The starting design is a helical minibinder of 83 residues, and it rests its first and third helices against the target, a DUF2007 domain-containing protein from the FCB group.

Target sequence: MQEDFVEASETTLVTVLNVNNPADIALAKSILDDAKIRHMVKGDRVLQDLYGMGQVEIQVFASDAERARGLLSDI

Starting design: SSQRRTIRLFRRVLRRIEDKVSRGEEVSEEDLEELVKDASPRDKRGLIKIFRNFLEEYKKMGGDPRLAEAVAMLIRVLERLLQ

This is the structural model for those sequences.
Amino acid sequence: MQEDFVEASETTLVTVLNVNNPADIALAKSILDDAKIRHMVKGDRVLQDLYGMGQVEIQVFASDAERARGLLSDI
Amino acid sequence: SSQRRTIRLFRRVLRRIEDKVSRGEEVSEEDLEELVKDASPRDKRGLIKIFRNFLEEYKKMGGDPRLAEAVAMLIRVLERLLQ
Repeated sequence: MQEDFVEASETTLVTVLNVNNPADIALAKSILDDAKIRHMVKGDRVLQDLYGMGQVEIQVFASDAERARGLLSDI
Repeated sequence: SSQRRTIRLFRRVLRRIEDKVSRGEEVSEEDLEELVKDASPRDKRGLIKIFRNFLEEYKKMGGDPRLAEAVAMLIRVLERLLQ
């Protein structure tokens, strides 16, 4: 049985960084992987991969958002 | 925290390498050594871990092979400095 609550924010994905080039995507993913923070990359991956255009969102679960933003804000 | 310090160093070093590569400048082992020689052994080990992760992800997405080669060289320099 589930606890009294599971805050919706713990399972909701939120954007913690918007990036537009492969190096910044790899940078963010490396930092989050090292910190063991699950993340998703959303956006125009095809446009980014082929043309270096468009914006990609790095998303984490809301419960990790504060920690992720702290780690990524130093970039 | 020490993690944040290592991440700031990682970002600074990566940006310096990116700048040189984007300008078409050659990245030498001496240049890379100067960037990291004063980092503590703990920070050097942290940089190796994070740069390896970066390199894996960057190659997967078809990143600039010149930058990938420079980062691979940096990892070798860091490993040598820790011997």

On helix 1, the binder's I7, F10 and L14 cover the target's L27 and I31 between them, and its R15 forms a salt bridge with the target's D24. Helix 3 lays I50, N53, F54, Y58 and M61 along the target helix running from P22 to D34, while K49 and E57 pair with the target's D34 and K29. All structures and outcomes here are computed, with each effect judged by comparing predicted interfaces, and nothing is measured. Each variant is built on the best design so far, called the template, and compared with it.

We begin with R52->K, at a helix 3 position that has no steady contact with the target. The variant ranks about level with the template. Lysine makes no contact either, and keeps the positive charge.

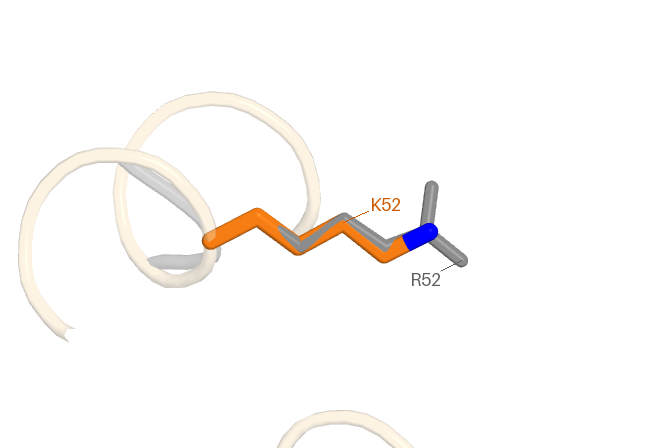
R52->K, with no target residue near enough to draw; close-ups show the old side chain in gray, the new in orange and target residues in blue. Only one of the repeated predictions is pictured each time, with dashes for its possible hydrogen bonds; only those that persist from model to model count as bonds in the text.

E18->S shortens a helix 1 residue that only grazes the target's A23. This variant is predicted to bind worse. Serine has no steady contact, and the binder's Q3 leaves the target's L71. Glutamate favors a helix more than serine does, which may contribute.

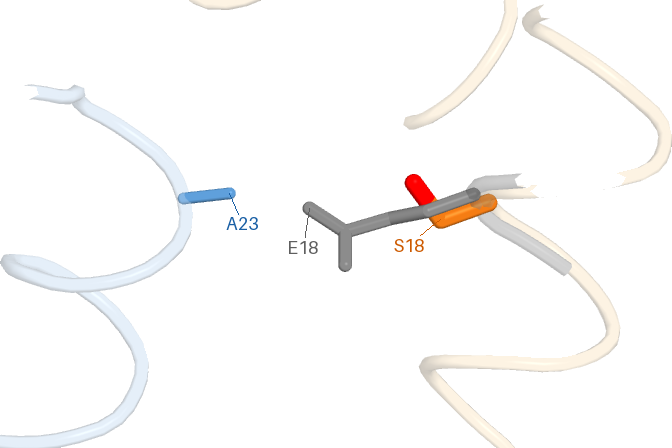
E18->S beside the target's A23.

F54, on helix 3, lies against the target's A23, A26 and L27 and has a backbone hydrogen bond with its S30. With F54->E, the design ranks far lower, and no reliable pose emerges. The likely cause is a charge placed on a nonpolar patch, where it must shed water with little in return.

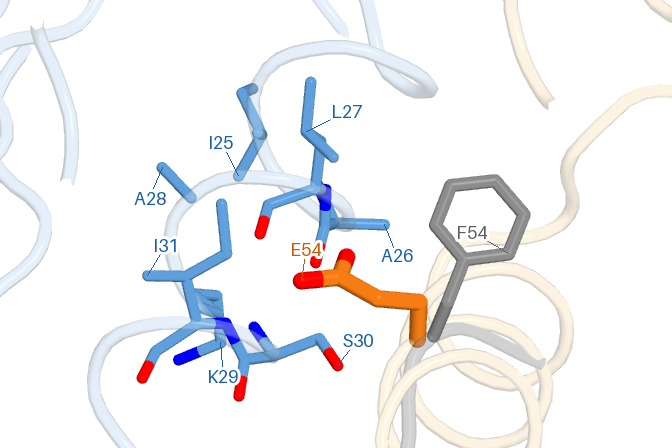
F54->E laid onto the template's pose, with target residues I25 through I31.

L67->F enlarges a helix 4 residue that just brushes the target's A23. The result is far inferior by the score. The ring finds no steady target contact, and so small a change at the interface leaves the drop unexplained. Perhaps the extra bulk disturbs the binder's own packing.

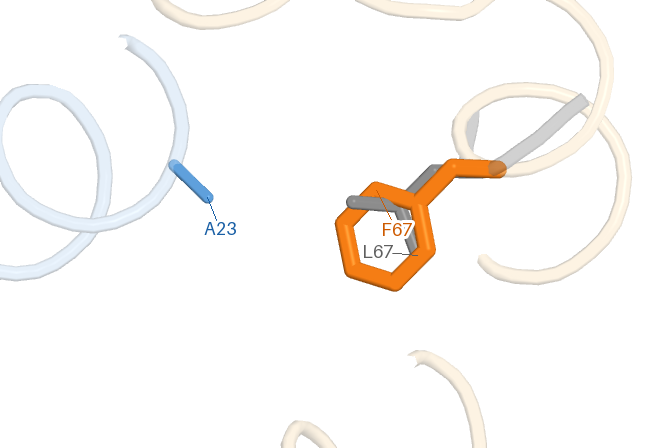
L67->F near the target's A23.

E18->Y puts an aromatic ring where glutamate skims the target's A23. Predicted binding is essentially unchanged. Tyrosine does settle against A23, so an added contact need not bring a gain.

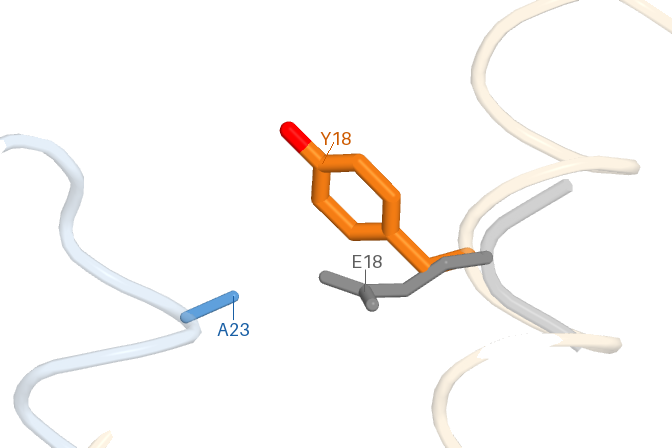
E18->Y with the target's A23.

On helix 3, N53 rests on the target's S30, and N53->R makes it longer and positive. The variant ranks lower. Arginine keeps S30 and reaches the target's D33 and D34, but forms no salt bridge. Meanwhile the binder's K49 stops packing on D34, and its R8 leaves the target's D74. Arginine may be competing with K49 for the same acidic spot.

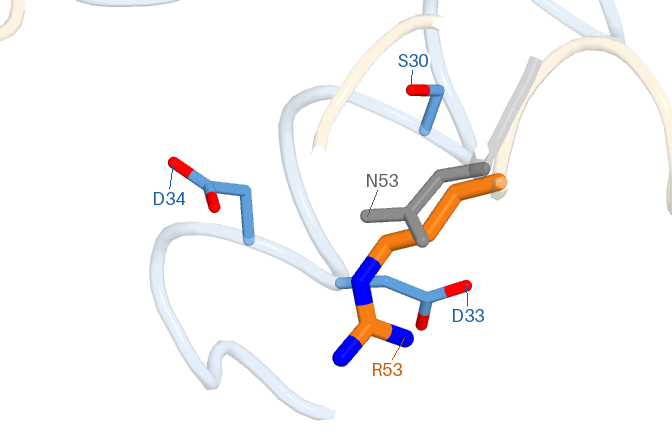
N53->R with the target's S30, D33 and D34.

F54->D swaps the ring covering the target's A23, A26 and L27 for a short acid. Binding is predicted to be much worse, and the binder cannot be placed with confidence. As with glutamate, a carboxylate seems a poor substitute for a broad nonpolar surface.

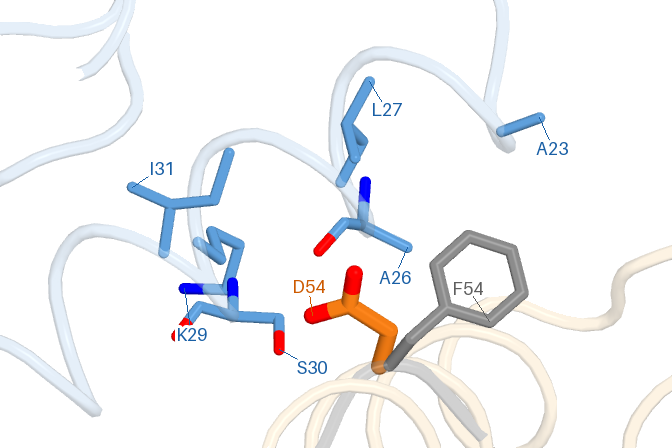
F54->D laid onto the template's pose, with the target's A23, A26, L27, K29, S30 and I31.

M61, further along helix 3, touches the target's P22, I25 and A26. The mutation M61->V leaves the ranking about where it was. Valine retains only P22, and other contacts rearrange. The binder's Q3 moves from the target's L71 to A35, F10 gains the target's S30, and R11 hydrogen-bonds to the L71 backbone, while the R8 and K49 packing contacts lapse. These changes may offset one another.

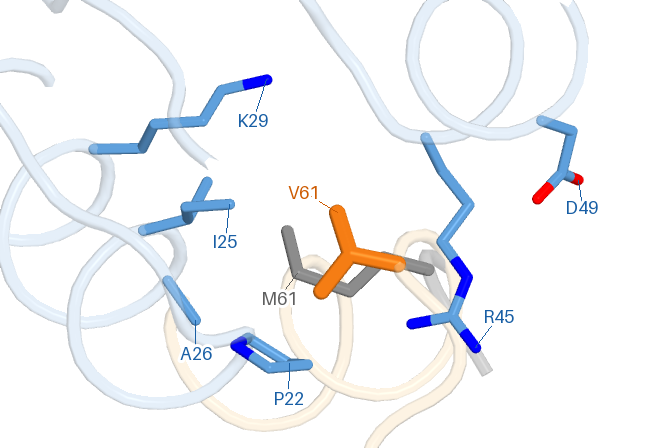
M61->V with the target's P22, I25, A26, K29, R45 and D49.

R12->S removes a charge from a helix 1 position with no lasting target contact. By the score, it is neither superior nor inferior. Serine also stays clear of the target, which presumably explains the tolerance.

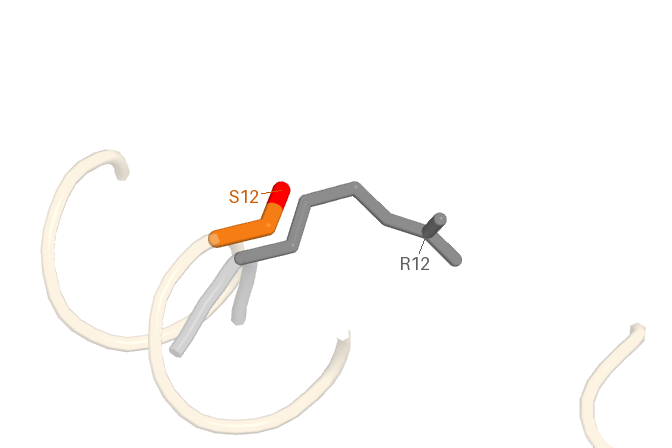
R12->S, with no target residue close enough to draw.

R42->E reverses a charge on helix 3, again at a residue without a steady partner on the target. The two designs rank about equally. Glutamate finds no partner either, suggesting that this charge matters little to the interface.

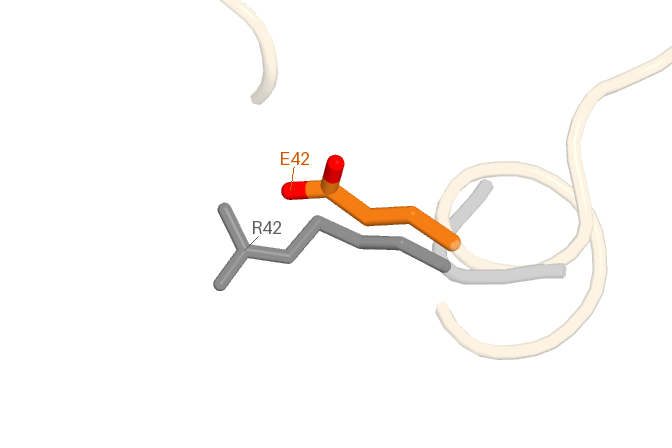
R42->E, with no target residue within drawing range.

F54->Q offers the target's A23, A26 and L27 a neutral amide in place of the ring. The variant is far inferior by the score and has no dependable pose. Charge alone therefore cannot account for the results with the two acids. All three mutations remove a large hydrophobic side chain, and that is the likelier common cause.

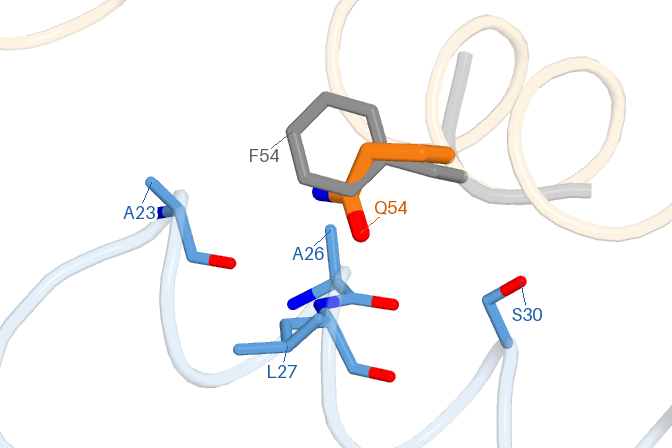
F54->Q laid onto the template's pose, with the target's A23, A26, L27 and S30.

E18->F replaces the glutamate at the edge of the target's A23 with a purely nonpolar ring. It ranks far lower, and its placement is uncertain. Yet tyrosine, just one hydroxyl larger, is tolerated. The position may prefer a long side chain with a polar tip, which would fit serine's result too, but the contacts do not establish this.

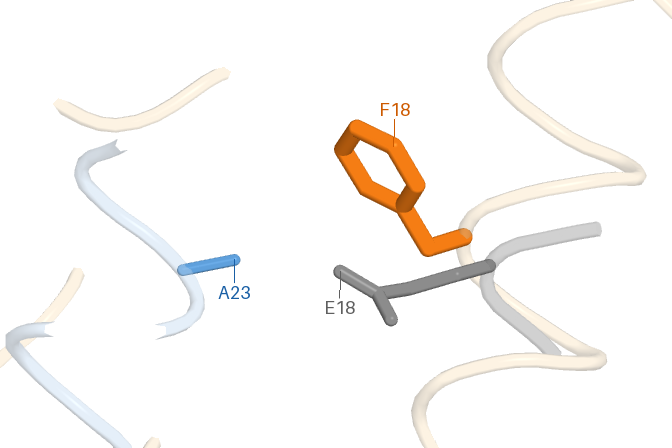
E18->F beside the target's A23.

R15->K changes the helix 1 residue that forms a salt bridge with the target's D24. This variant is predicted to bind far better and becomes the template. Lysine keeps the bridge, and the visible changes lie elsewhere. The binder's L14 gains the target's A23, and I50 packs on its S30 and I31. The binder's F10 gives up L27 and I31, and F54 loses its hydrogen bond with S30. Lysine's smaller charged group may let the helices seat differently, though the contacts do not clearly explain so large a gain.

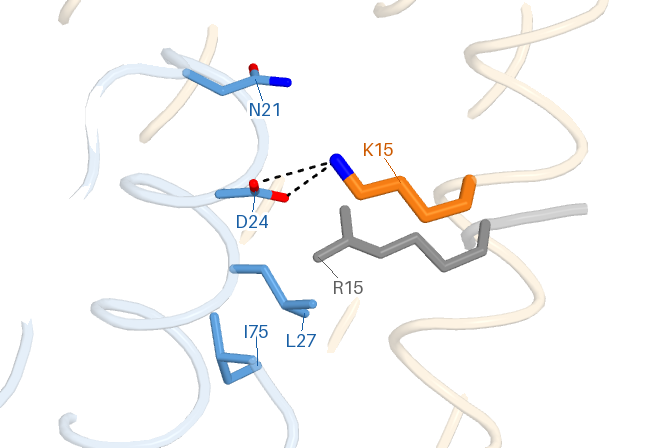
R15->K with the target's N21, D24, L27 and I75.

K60, on helix 3, has no steady contact with the target. With K60->M, the design ranks higher, so the new template carries both K15 and M60. Methionine packs against the target's loop residue R45, plausibly because an uncharged chain can lie beside an arginine that would repel lysine.

The pose also shifts. The binder's Q3 trades its packing on the target's L71 for I31, and hydrogen-bonds to D74 and the L71 backbone. The binder's I7 leaves I31, and R8 leaves D74. In this pose, the binder's I50 sits on the target's A26 and L27, F54 on P22 and A23, and M61 reaches L47.

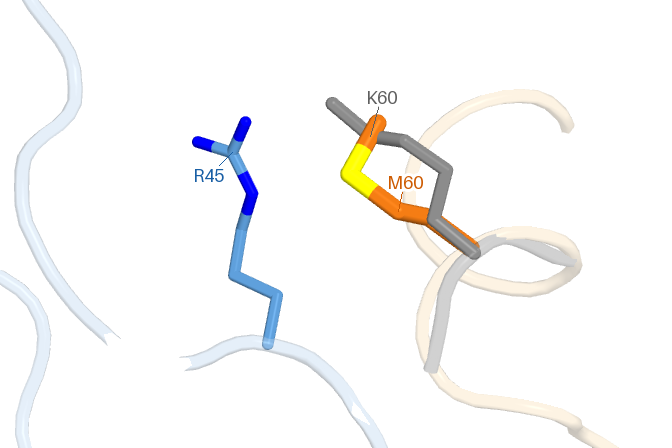
K60->M with the target's R45, the previous binder laid onto the new pose.

I50->E puts an acid on helix 3 where isoleucine covers the target's A26 and L27. Predicted binding is much worse, with no trustworthy pose. Burying a charge against these nonpolar residues is probably costly.

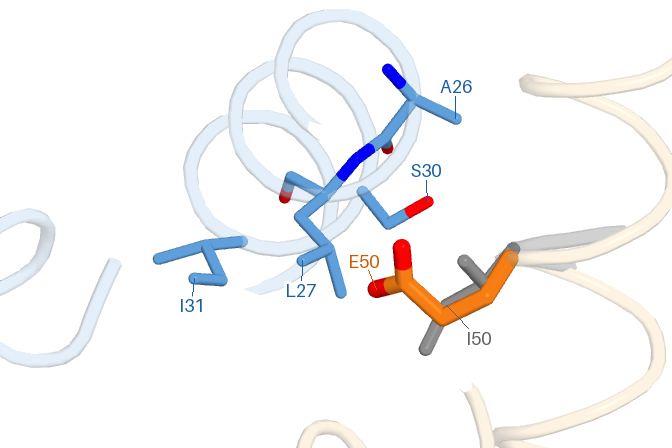
I50->E laid onto the template's pose, with the target's A26, L27, S30 and I31.

Q3->F alters the helix 1 residue that touches the target's I31 and hydrogen-bonds to its D74 and L71 backbone. The variant is inferior by the score. Phenylalanine holds no steady contact. The binder's I7 also loses the target's D74 and M61 loses L47, although K49 gains S30. A ring cannot supply the amide's hydrogen bonds, which likely help hold this end of the helix.

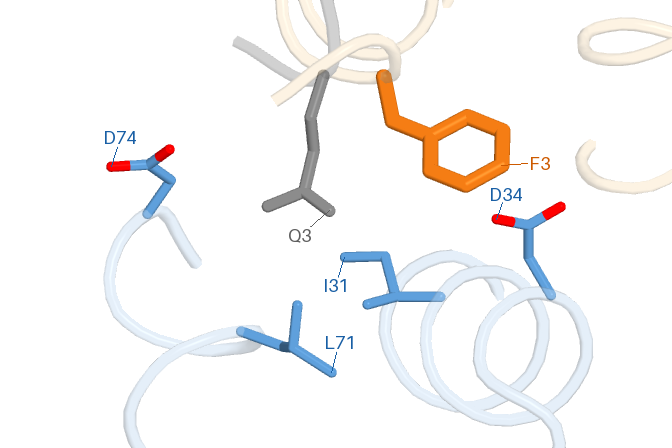
Q3->F with the target's I31, D34, L71 and D74.

F54->W enlarges the ring lying on the target's P22 and A23. It ranks about the same as the template. Tryptophan keeps both contacts, though the binder's M61 lets go of the target's L47. Together with the polar mutations tested in the earlier pose, this suggests a need for a large nonpolar face, which either ring provides.

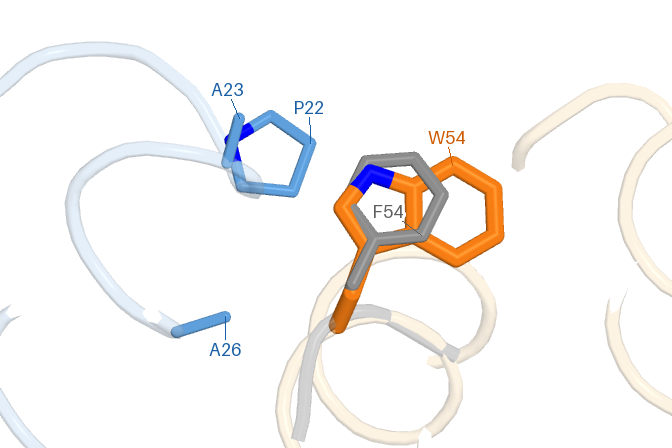
F54->W with the target's P22, A23 and A26.

I50->T places a smaller, hydroxyl-bearing residue where isoleucine meets the target's A26 and L27. Binding is predicted to stay much the same. Threonine preserves both contacts and hydrogen-bonds to the target's S30, while the binder's R11 gains L27 and M61 loses L47. Unlike glutamate, threonine is uncharged and branched like isoleucine, and its polar group finds a partner, which probably explains why it fits.

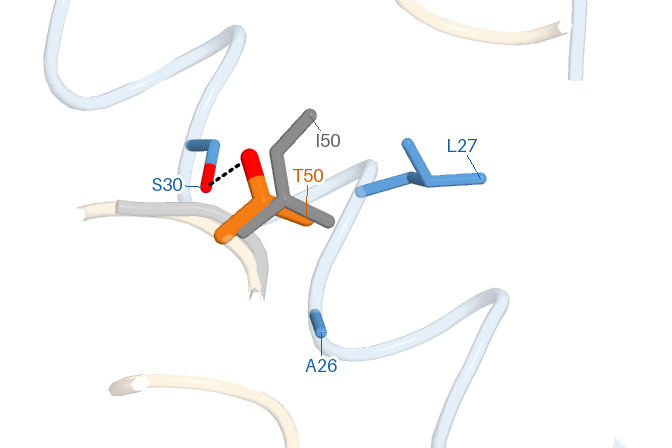
I50->T with the target's A26, L27 and S30.

The best design overall carries R15->K and K60->M. It ranks far higher than the starting design, and its interface is predicted with confidence.

Final design: SSQRRTIRLFRRVLKRIEDKVSRGEEVSEEDLEELVKDASPRDKRGLIKIFRNFLEEYKMMGGDPRLAEAVAMLIRVLERLLQ

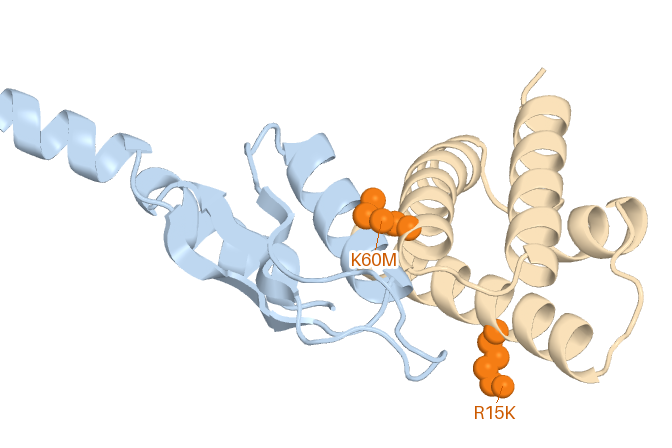
The final complex, with the target in pale blue, the binder in pale orange and the side chains that differ from the start as orange spheres.

For this target, the predictions favor nonpolar cover over its P22, A23, A26 and L27. The binder supplies this with an aromatic ring at 54 and an uncharged, branched residue at 50, joined by I7 and F10. At the target's loop around R45 and L47, they favor methionine over lysine at binder position 60, with M61 packing alongside. At the other end, they favor a hydrogen-bonding side chain such as glutamine at binder position 3.

Polar pairs surround this center in the final model. The binder's R4 meets the target's D74, R11 meets D24, K49 meets D34, N53 meets S30, and E57 meets K29 and R45, although most of these pairs are untested by mutation. Lysine is favored over arginine at binder position 15, even though R11 holds the salt bridge with D24 in the final pose.

The predictions argue against acids at binder positions 50 and 54, glutamine at 54, arginine at 53, serine at 18, and phenylalanine at 3, 18 or 67. Positions 12, 42 and 52, which make no steady contact with the target, appear to leave more freedom.